# Minibinder edits against bacterial 3-oxoacyl-ACP reductase

Target, bacterial 3-oxoacyl-ACP reductase: MTLDGRTALVTGAARGIGLAITERLLRDGCRVALLDRDAEVEAVTKRFGAGTLALVADVTRTEDVERSVQRVVATWGRLDVVVNNAGITGRSYPIWELTDEDWHQVIACDLTSVFLVCRAAIRVMLAAGSGRIINIASIAGKEGNPTLVPYSTAKAGVIGLTKALAKEVATRGIAVNAVAPAVIGTQLLEQMTKETVDLLILSSRPGCAHVGPRPHAAARRNSM

Starting minibinder: MELLFEIISVYNGIEFVIAVYQDGDKIRYKAYEINQDDPDNDKLIKDSDSLEEIMDTIKEESR

Computed backbone of the complex, before any changes:
């Protein structure tokens, strides 16, 4: 099954995991808006041609995020998938050597940005009654990584945000998930099976009523 | 066995984690149900090399 006719917004799309996600979505028939603060995203997007849109934008700025989502909707009439991948690791030091700026940059880029993009996207997805959001977290957000306090904190926040938002929109045809990689770089997508990717981003198929995982509450009693 | 990534999901208000491992030439999945009252005691509900079996178990546990 393909994503024909679906539109996606990928943040941090000029390189790395964001670019690899973009390539996968395009192969599956999705139209993709590539968002990056680096103007190189324009050249990257030209290489793909039809079905792509370059957005030079800073995900830490509300105005840039809202304009980017509106431009996707103005261009293609819909927004079906959002991948929140933009982020930085920040400087690697023990906490007593980190500055306020070290903290603020990572929190803004890795956590605040996810809130801003989710908020803008959810407004569109609620109106449509459908959508998929995938937030790229990290195992560091679960385990903590020495010398990466702001990064670990931000990624833990992304997990919490994902859970809360997923519960808010569960009955609205919208799914929100996080992927917490343990490996670095683009290897993540090479190690995701087609079934896993389909689980995260697949919506309706022609002639099929299934829209994704549907929870059933029967049999959960007292032991939960 | 090497952890590759985890998927954090919510089904019917219940939190689940699917841990995905490289096990030799194969992919292995462990599904956990998160205990909101005691997060240190997450329950392993399925260990399988089939994502379909993982999802069937999650559906059953979230009923």
């Amino acid at each position: 099954m393909t994503l024909d006719g679906r539109t996606a917004l990928v943040t941090g799309a000029a390189r790395g995991i964001g670019l690899a996600i973009t390539e996968r979505l395009l192969r599956d028939g999705c139209r993709v808006a590539l968002l990056d603060r680096d103007a190189e995203v324009e050249a990257v997007t030209k290489r793909f041609g039809a079905g792509t849109l370059a957005l030079v934008a800073d995900v830490t700025r509300t105005e840039d995020v809202e304009r980017s989502v509106q431009r996707v909707v103005a261009t293609w009439g819909r927004l079906d998938v959002v991948v929140n991948n933009a982020g930085i690791t920040g400087r690697s030091y023990p906490i007593w050597e980190l500055t306020d700026e070290d903290w603020h940059q990572v929190i803004a880029c890795d956590l605040t940005s996810v809130f801003l993009v989710c908020r803008a996207a959810i407004r569109v997805m609620l109106a449509a009654g459908s959508g998929r959001i995938i937030n790229i977290a990290s195992i560091a957000g679960k385990e903590g990584n020495p010398t990466l306090v702001p990064y670990s904190t931000a990624k833990a926040g992304v997990i919490g945000l994902t859970k809360a938002l997923a519960k808010e929109v569960a009955t609205r045809g919208i799914a929100v998930n996080a992927v917490a990689p343990a490996v670095i770089g683009t290897q993540l997508l090479e190690q995701m099976t087609k079934e896993t990717v389909d689980l995260l981003i697949l919506s309706s198929r022609p002639g099929c009523a299934h829209v994704g995982p549907r929870p059933h509450a029967a049999a959960r009693r007292n032991s939960m | 066995m090497e952890l590759l990534f985890e998927i954090i999901s919510v089904y019917n208000g219940i939190e689940f984690v699917i841990a995905v491992y490289q096990d030799g030439d194969k992919i292995r999945y462990k599904a956990y149900e998160i205990n909101q009252d005691d997060p240190d005691n997450d329950k392993l509900i399925k260990d399988s090399d089939s994502l379909e079996e993982i999802m069937d178990t999650i559906k059953e546990e979230s009923r």

All structures and outcomes here were computed, and none was checked by experiment.

## F5D and R63K

Binder F5, on the first strand, lay against target V179, P181, L188 and M192, while binder R63 had no lasting contact. The variant ranked level with the start, which remained the current lead.

D5 kept only P181 and sat near the like charge of target E195. The binder shifted, and its Y29 and K59 formed hydrogen bonds to target Q191 and the L202 backbone, respectively, perhaps offsetting the lost packing.

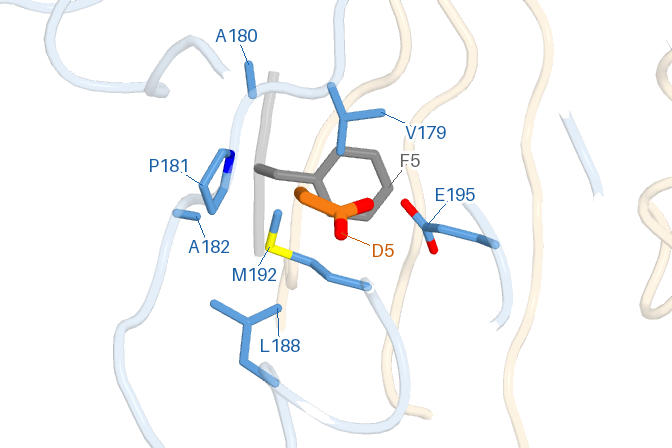
F5D near target V179, P181, L188, M192 and E195, with the old side chain gray, the new one orange and target residues blue. In every panel, a dashed line is a polar contact in that particular model; only those that persist from model to model count as bonds in the text.

## L4R and I8V

Binder L4 touched target Q191, and I8 rested against target I159, K163 and A178. This variant ranked worse and was dropped.

Both positions kept their backbone hydrogen bonds, but R4 left Q191 and the shorter V8 packed against K163 alone. Reduced nonpolar packing probably mattered, though either edit could have been responsible.

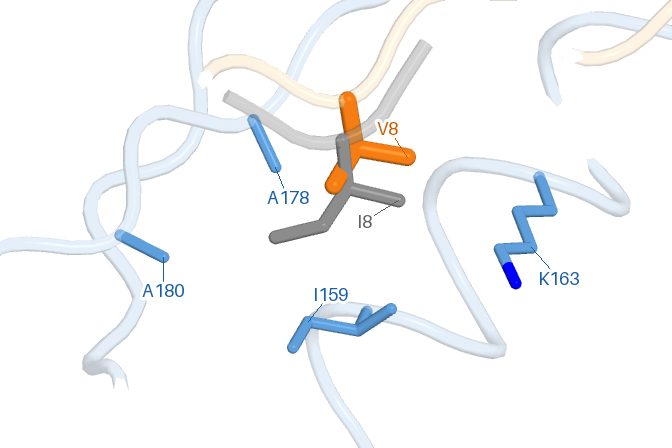
I8V with target I159, K163 and A178.

## E33M and S62Q

Neither E33, on the binder's third strand, nor S62, on its helix, engaged the target. The pair was predicted to be neutral and was not kept. The binder moved, but neither new side chain found a partner.

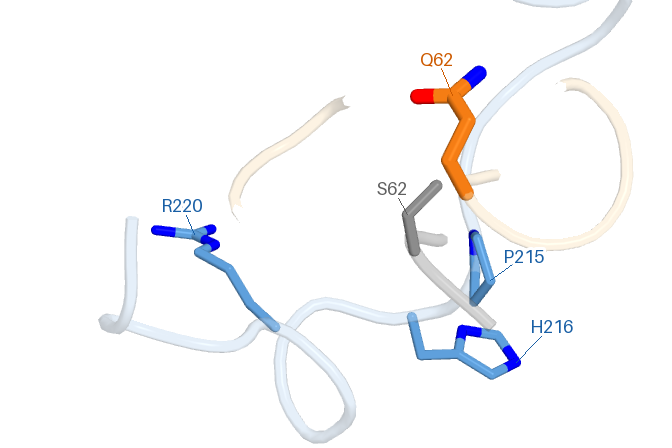
S62Q with target P215, H216 and R220.

## L4V and N12L

Binder L4 paired its backbone with target A182 and touched Q191, whereas loop residue N12 was free of the target. The calculation disfavored the variant, and the current lead stood.

V4 kept the pairing but met target M192 instead of Q191, and binder E15 lost its salt bridge to target K167. The shift in binding position may explain the decline.

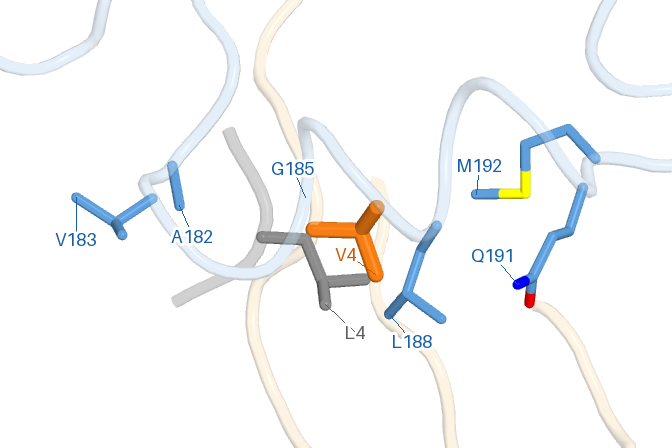
L4V with target A182, Q191 and M192.

## Y11M and G13E

Binder Y11 grazed target L199, and G13 grazed target K167. The ranking was essentially unchanged, and the edits were set aside. M11 made no stable contact, and E13 only brushed K167, forming no salt bridge despite its complementary charge.

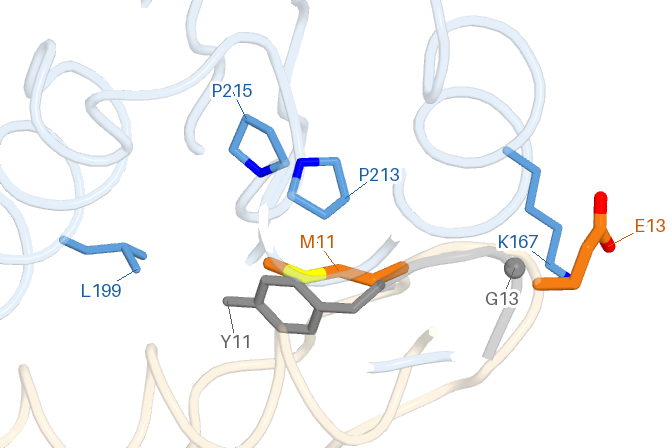
Y11M and G13E with target K167 and L199.

## I14N and K59H

Binder I14 and K59 had no persistent partners in the current lead. Their replacement was predicted to be tolerated but was not adopted. H59 skimmed target L202 and R205, and binder Q22 gained a hydrogen bond to target Q187, with no evident benefit.

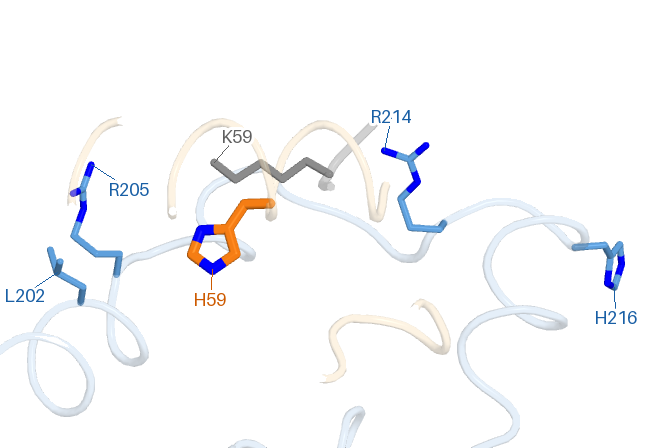
K59H with target L202 and R205.

## L4V and E6I

Binder L4 contacted target Q191, while E6 lay against target I139 and formed a salt bridge with K142. The combination was predicted to be deleterious and was discarded.

V4 gained a backbone hydrogen bond to target G185 and now touched I184 and L188, while binder F5 lost target M192. I6 touched I139 and K142 but could not pair with the lysine's charge. That loss was a plausible cause, although L4V had also appeared in a disfavored variant without E6I.

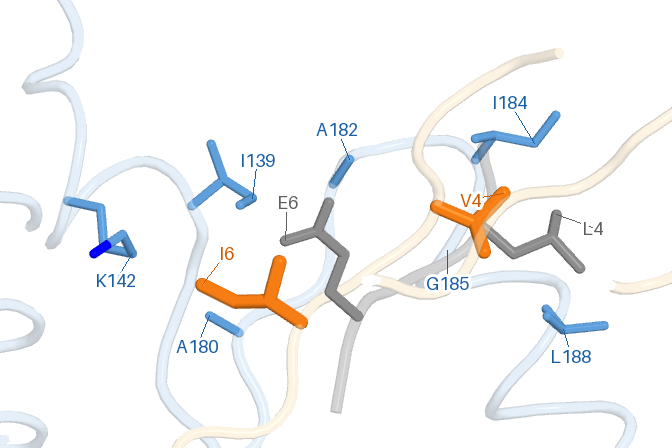
E6I and L4V with target I139, K142, I184 and L188.

## I7Y and I18E

Binder I7 made marginal contact with target A178, and I18 had no regular partner. The variant ranked lower than the current lead, which was retained.

Y7 reached target V179 and L199, but binder S9 lost its hydrogen bond to target N177. The bulky ring may have displaced the strand, or the charge of E18 may have been poorly placed at the edge of nonpolar L199.

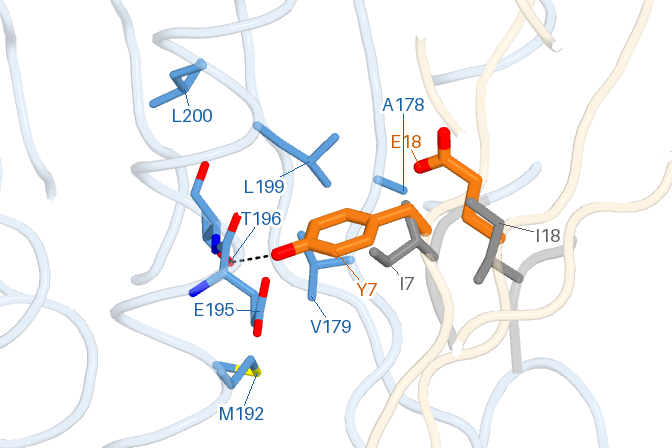
I7Y and I18E with target A178, V179 and L199.

## E33Q and R63L

Binder E33 and R63 both lacked stable contacts. These edits left the rank about the same and went no further. Q33 and L63 only brushed target R220 and R214, respectively, and binder Q22 again bonded to target Q187 without apparent gain.

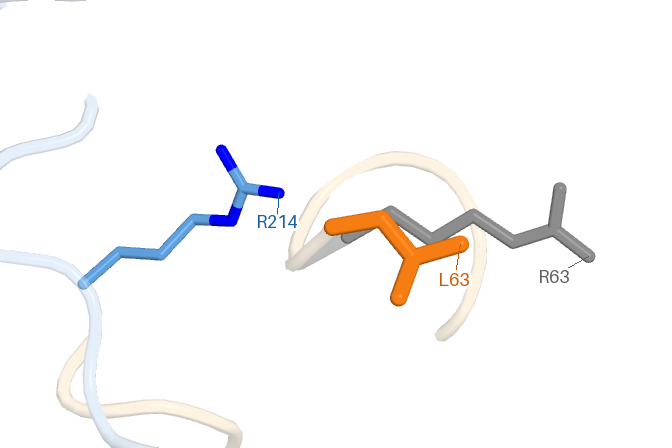
R63L with target R214, the old binder overlaid on the new pose.

## F5M and R63Q

Binder F5 covered target V179, P181, L188 and M192, and terminal R63 was unengaged. This variant ranked better and became the current lead.

M5 kept V179 and M192 and exchanged the others for Q191 and E195. Binder Q63 met target C208, and K59 bonded to the backbone of target L202. Flexible methionine may have let the binder resettle while preserving packing that aspartate had lost, though neither edit was tested alone.

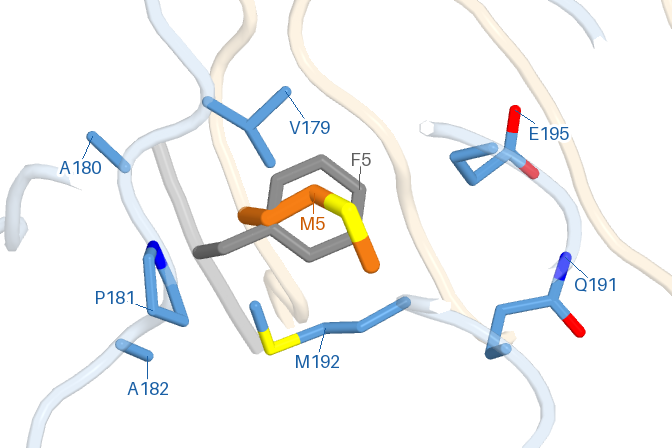
F5M with target V179, Q191, M192 and E195.

## D40T and S62A

In the current lead, binder D40 had no target partner and S62 lightly touched target V211 and R214. Predicted to be neutral, the pair was not carried forward.

Neither new residue held a contact. Binder Q63 also left target C208 at no clear cost, suggesting that this contact mattered little.

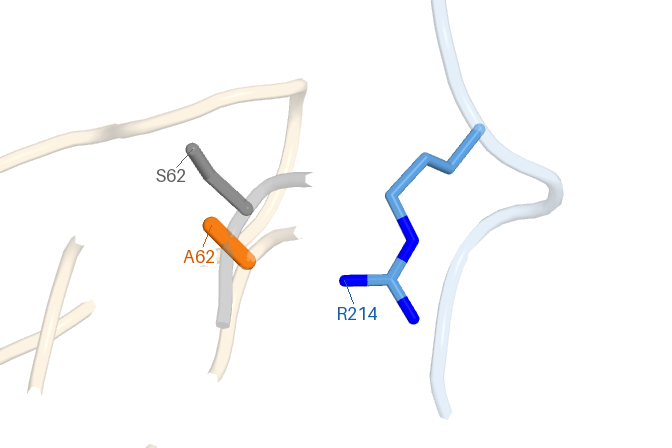
S62A with target R214.

## V17E and D42R

Binder V17, on the second strand, and loop residue D42 made no sustained contacts. The calculation favored the variant, making it the current lead, with F5M and R63Q retained.

E17 formed a salt bridge with target K142, which already paired with binder E6, and binder E15 added packing against target K167. R42 brought a like charge near K142, so the new salt bridge seemed the likelier source of the gain, although the edits were not separated.

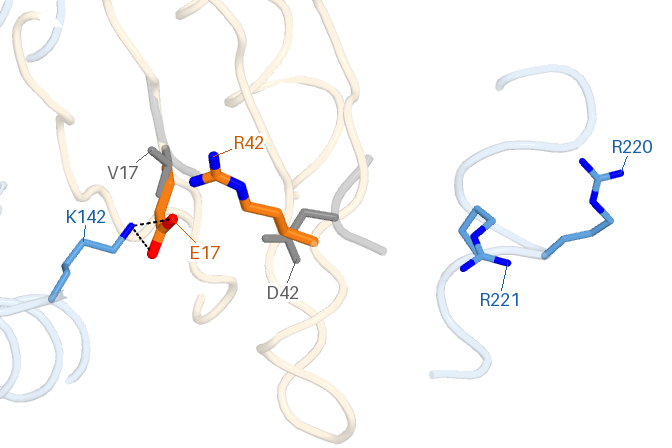
D42R and V17E with target K142, R220 and R221.

## E15D and K59R

Binder E15 packed against and formed salt bridges with target K163 and K167, while K59 bonded to the backbone of target L202 and R205. The edits were predicted to be tolerated, leaving the current lead in place.

D15 kept both salt bridges. R59 kept the L202 bond, lost the R205 bond and touched target G207. Conserving the charges probably preserved what mattered.

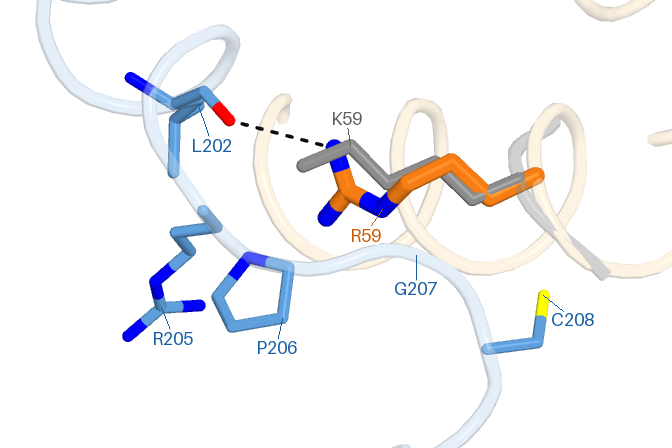
K59R with target L202, R205 and G207.

## I8A and V20R

Binder I8 nestled among target I159, K163 and A178, and V20 just reached target E195. The variant ranked far worse and was rejected.

A8 kept only its backbone hydrogen bond. R20 formed a salt bridge with E195 and a hydrogen bond to target Q191, but binder L4, M5 and I27 all lost contact with Q191. Both the space vacated at position 8 and crowding by arginine could have contributed.

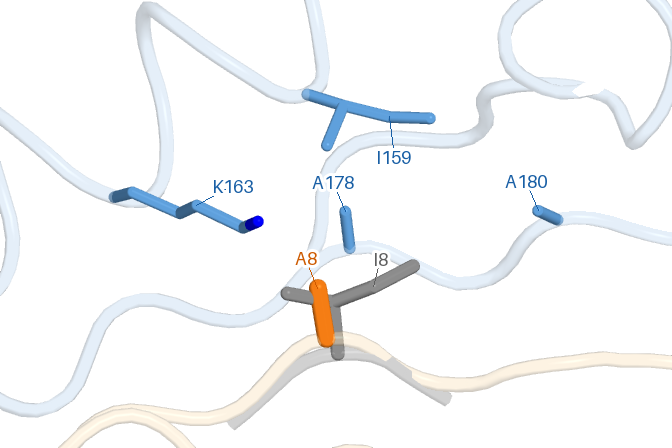
I8A with target I159, K163 and A178.

## E33F and D37K

Binder E33 had a glancing contact with target M224, and loop residue D37 had no fixed partner. The variant ranked alongside the current lead without replacing it. Neither F33 nor K37 engaged the target, consistent with both lying outside the main interface.

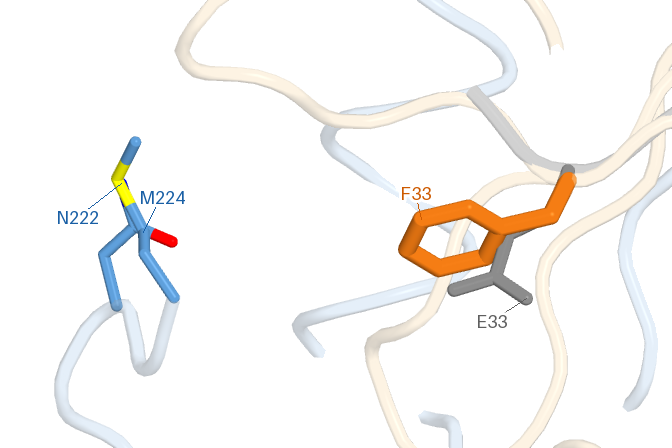
E33F with target N222 and M224.

## E52Y and E61Y

On the binder helix, E52 touched target L202 and formed a salt bridge with R205, while E61 was unengaged. The calculation was indifferent to the pair, which was not kept. Y52 still lay against L202 and Y61 found no partner, so the salt bridge appeared dispensable.

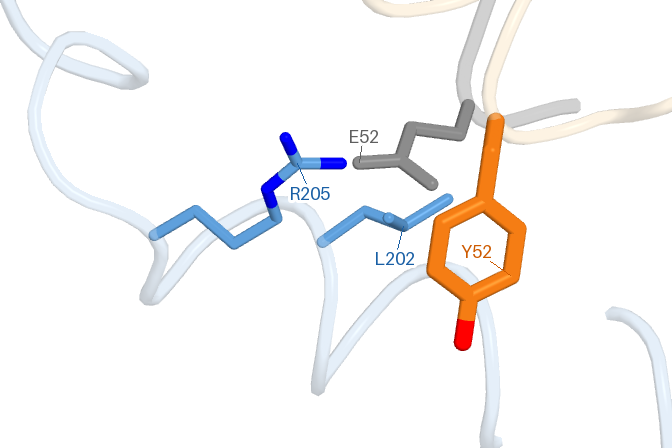
E52Y with target L202 and R205.

## S9T and E61Y

Binder S9 hydrogen-bonded to target N177, and E61 had no durable contact. The variant was predicted to be neutral, and the current lead stayed. T9, which also carries a hydroxyl, preserved the bond. Y61 remained free, and a new contact between binder D56 and target C208 brought no clear gain.

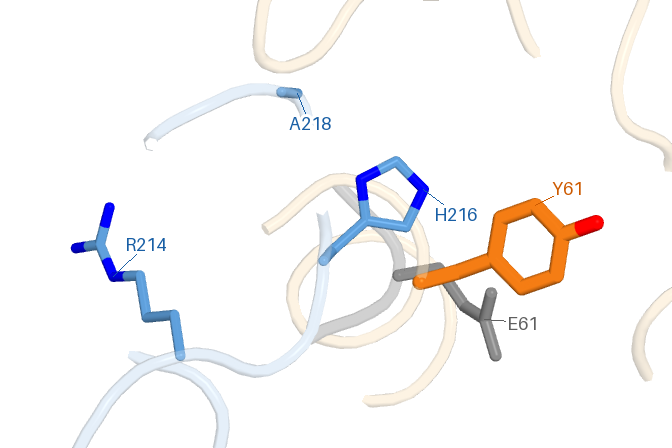
E61Y with target R214, H216 and A218.

## Final design and what the predictions favor

The best design overall: MELLMEIISVYNGIEFEIAVYQDGDKIRYKAYEINQDDPDNRKLIKDSDSLEEIMDTIKEESQ

It carried F5M, V17E, D42R and R63Q, ranked far better than the start and had a confidently predicted interface.

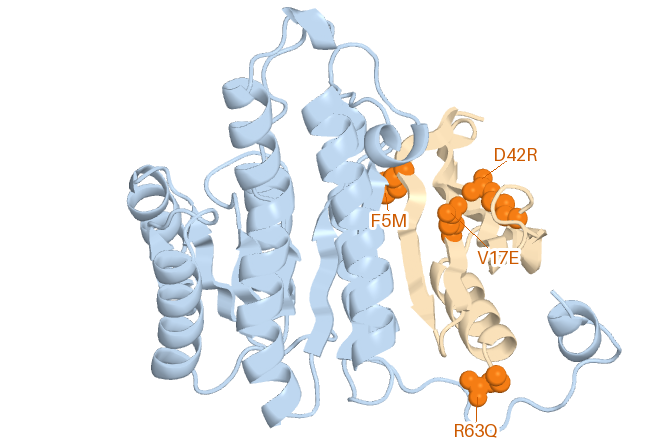
The final complex, with the target pale blue, the binder pale orange and side chains that differ from the start as orange spheres.

The predictions favored a binder strand whose backbone at positions 4, 6 and 8 paired with target A182, A180 and A178. Its preferred side chains were largely nonpolar: leucine at 4, methionine at 5 and isoleucine at 7 and 8, with the unedited V10 against target K163, A166 and K167. Either serine or threonine at 9 supplied a hydrogen bond to target N177.

Acidic side chains suited the target's lysines, with binder positions 6 and 17 facing K142, and glutamate or aspartate at 15 facing K163 and K167. On the binder helix, nonpolar L51 and M55 covered the region around target L202, and lysine or arginine at 59 bonded to its backbone.

The calculation disfavored variants that shortened binder I8, replaced L4, removed the charge at 6, or combined tyrosine at 7 with glutamate at 18. Arginine at 20 was also suspect. All these warnings came from paired edits, so individual blame remained uncertain. Edits that left side chains at the fringe of the interface made little predicted difference.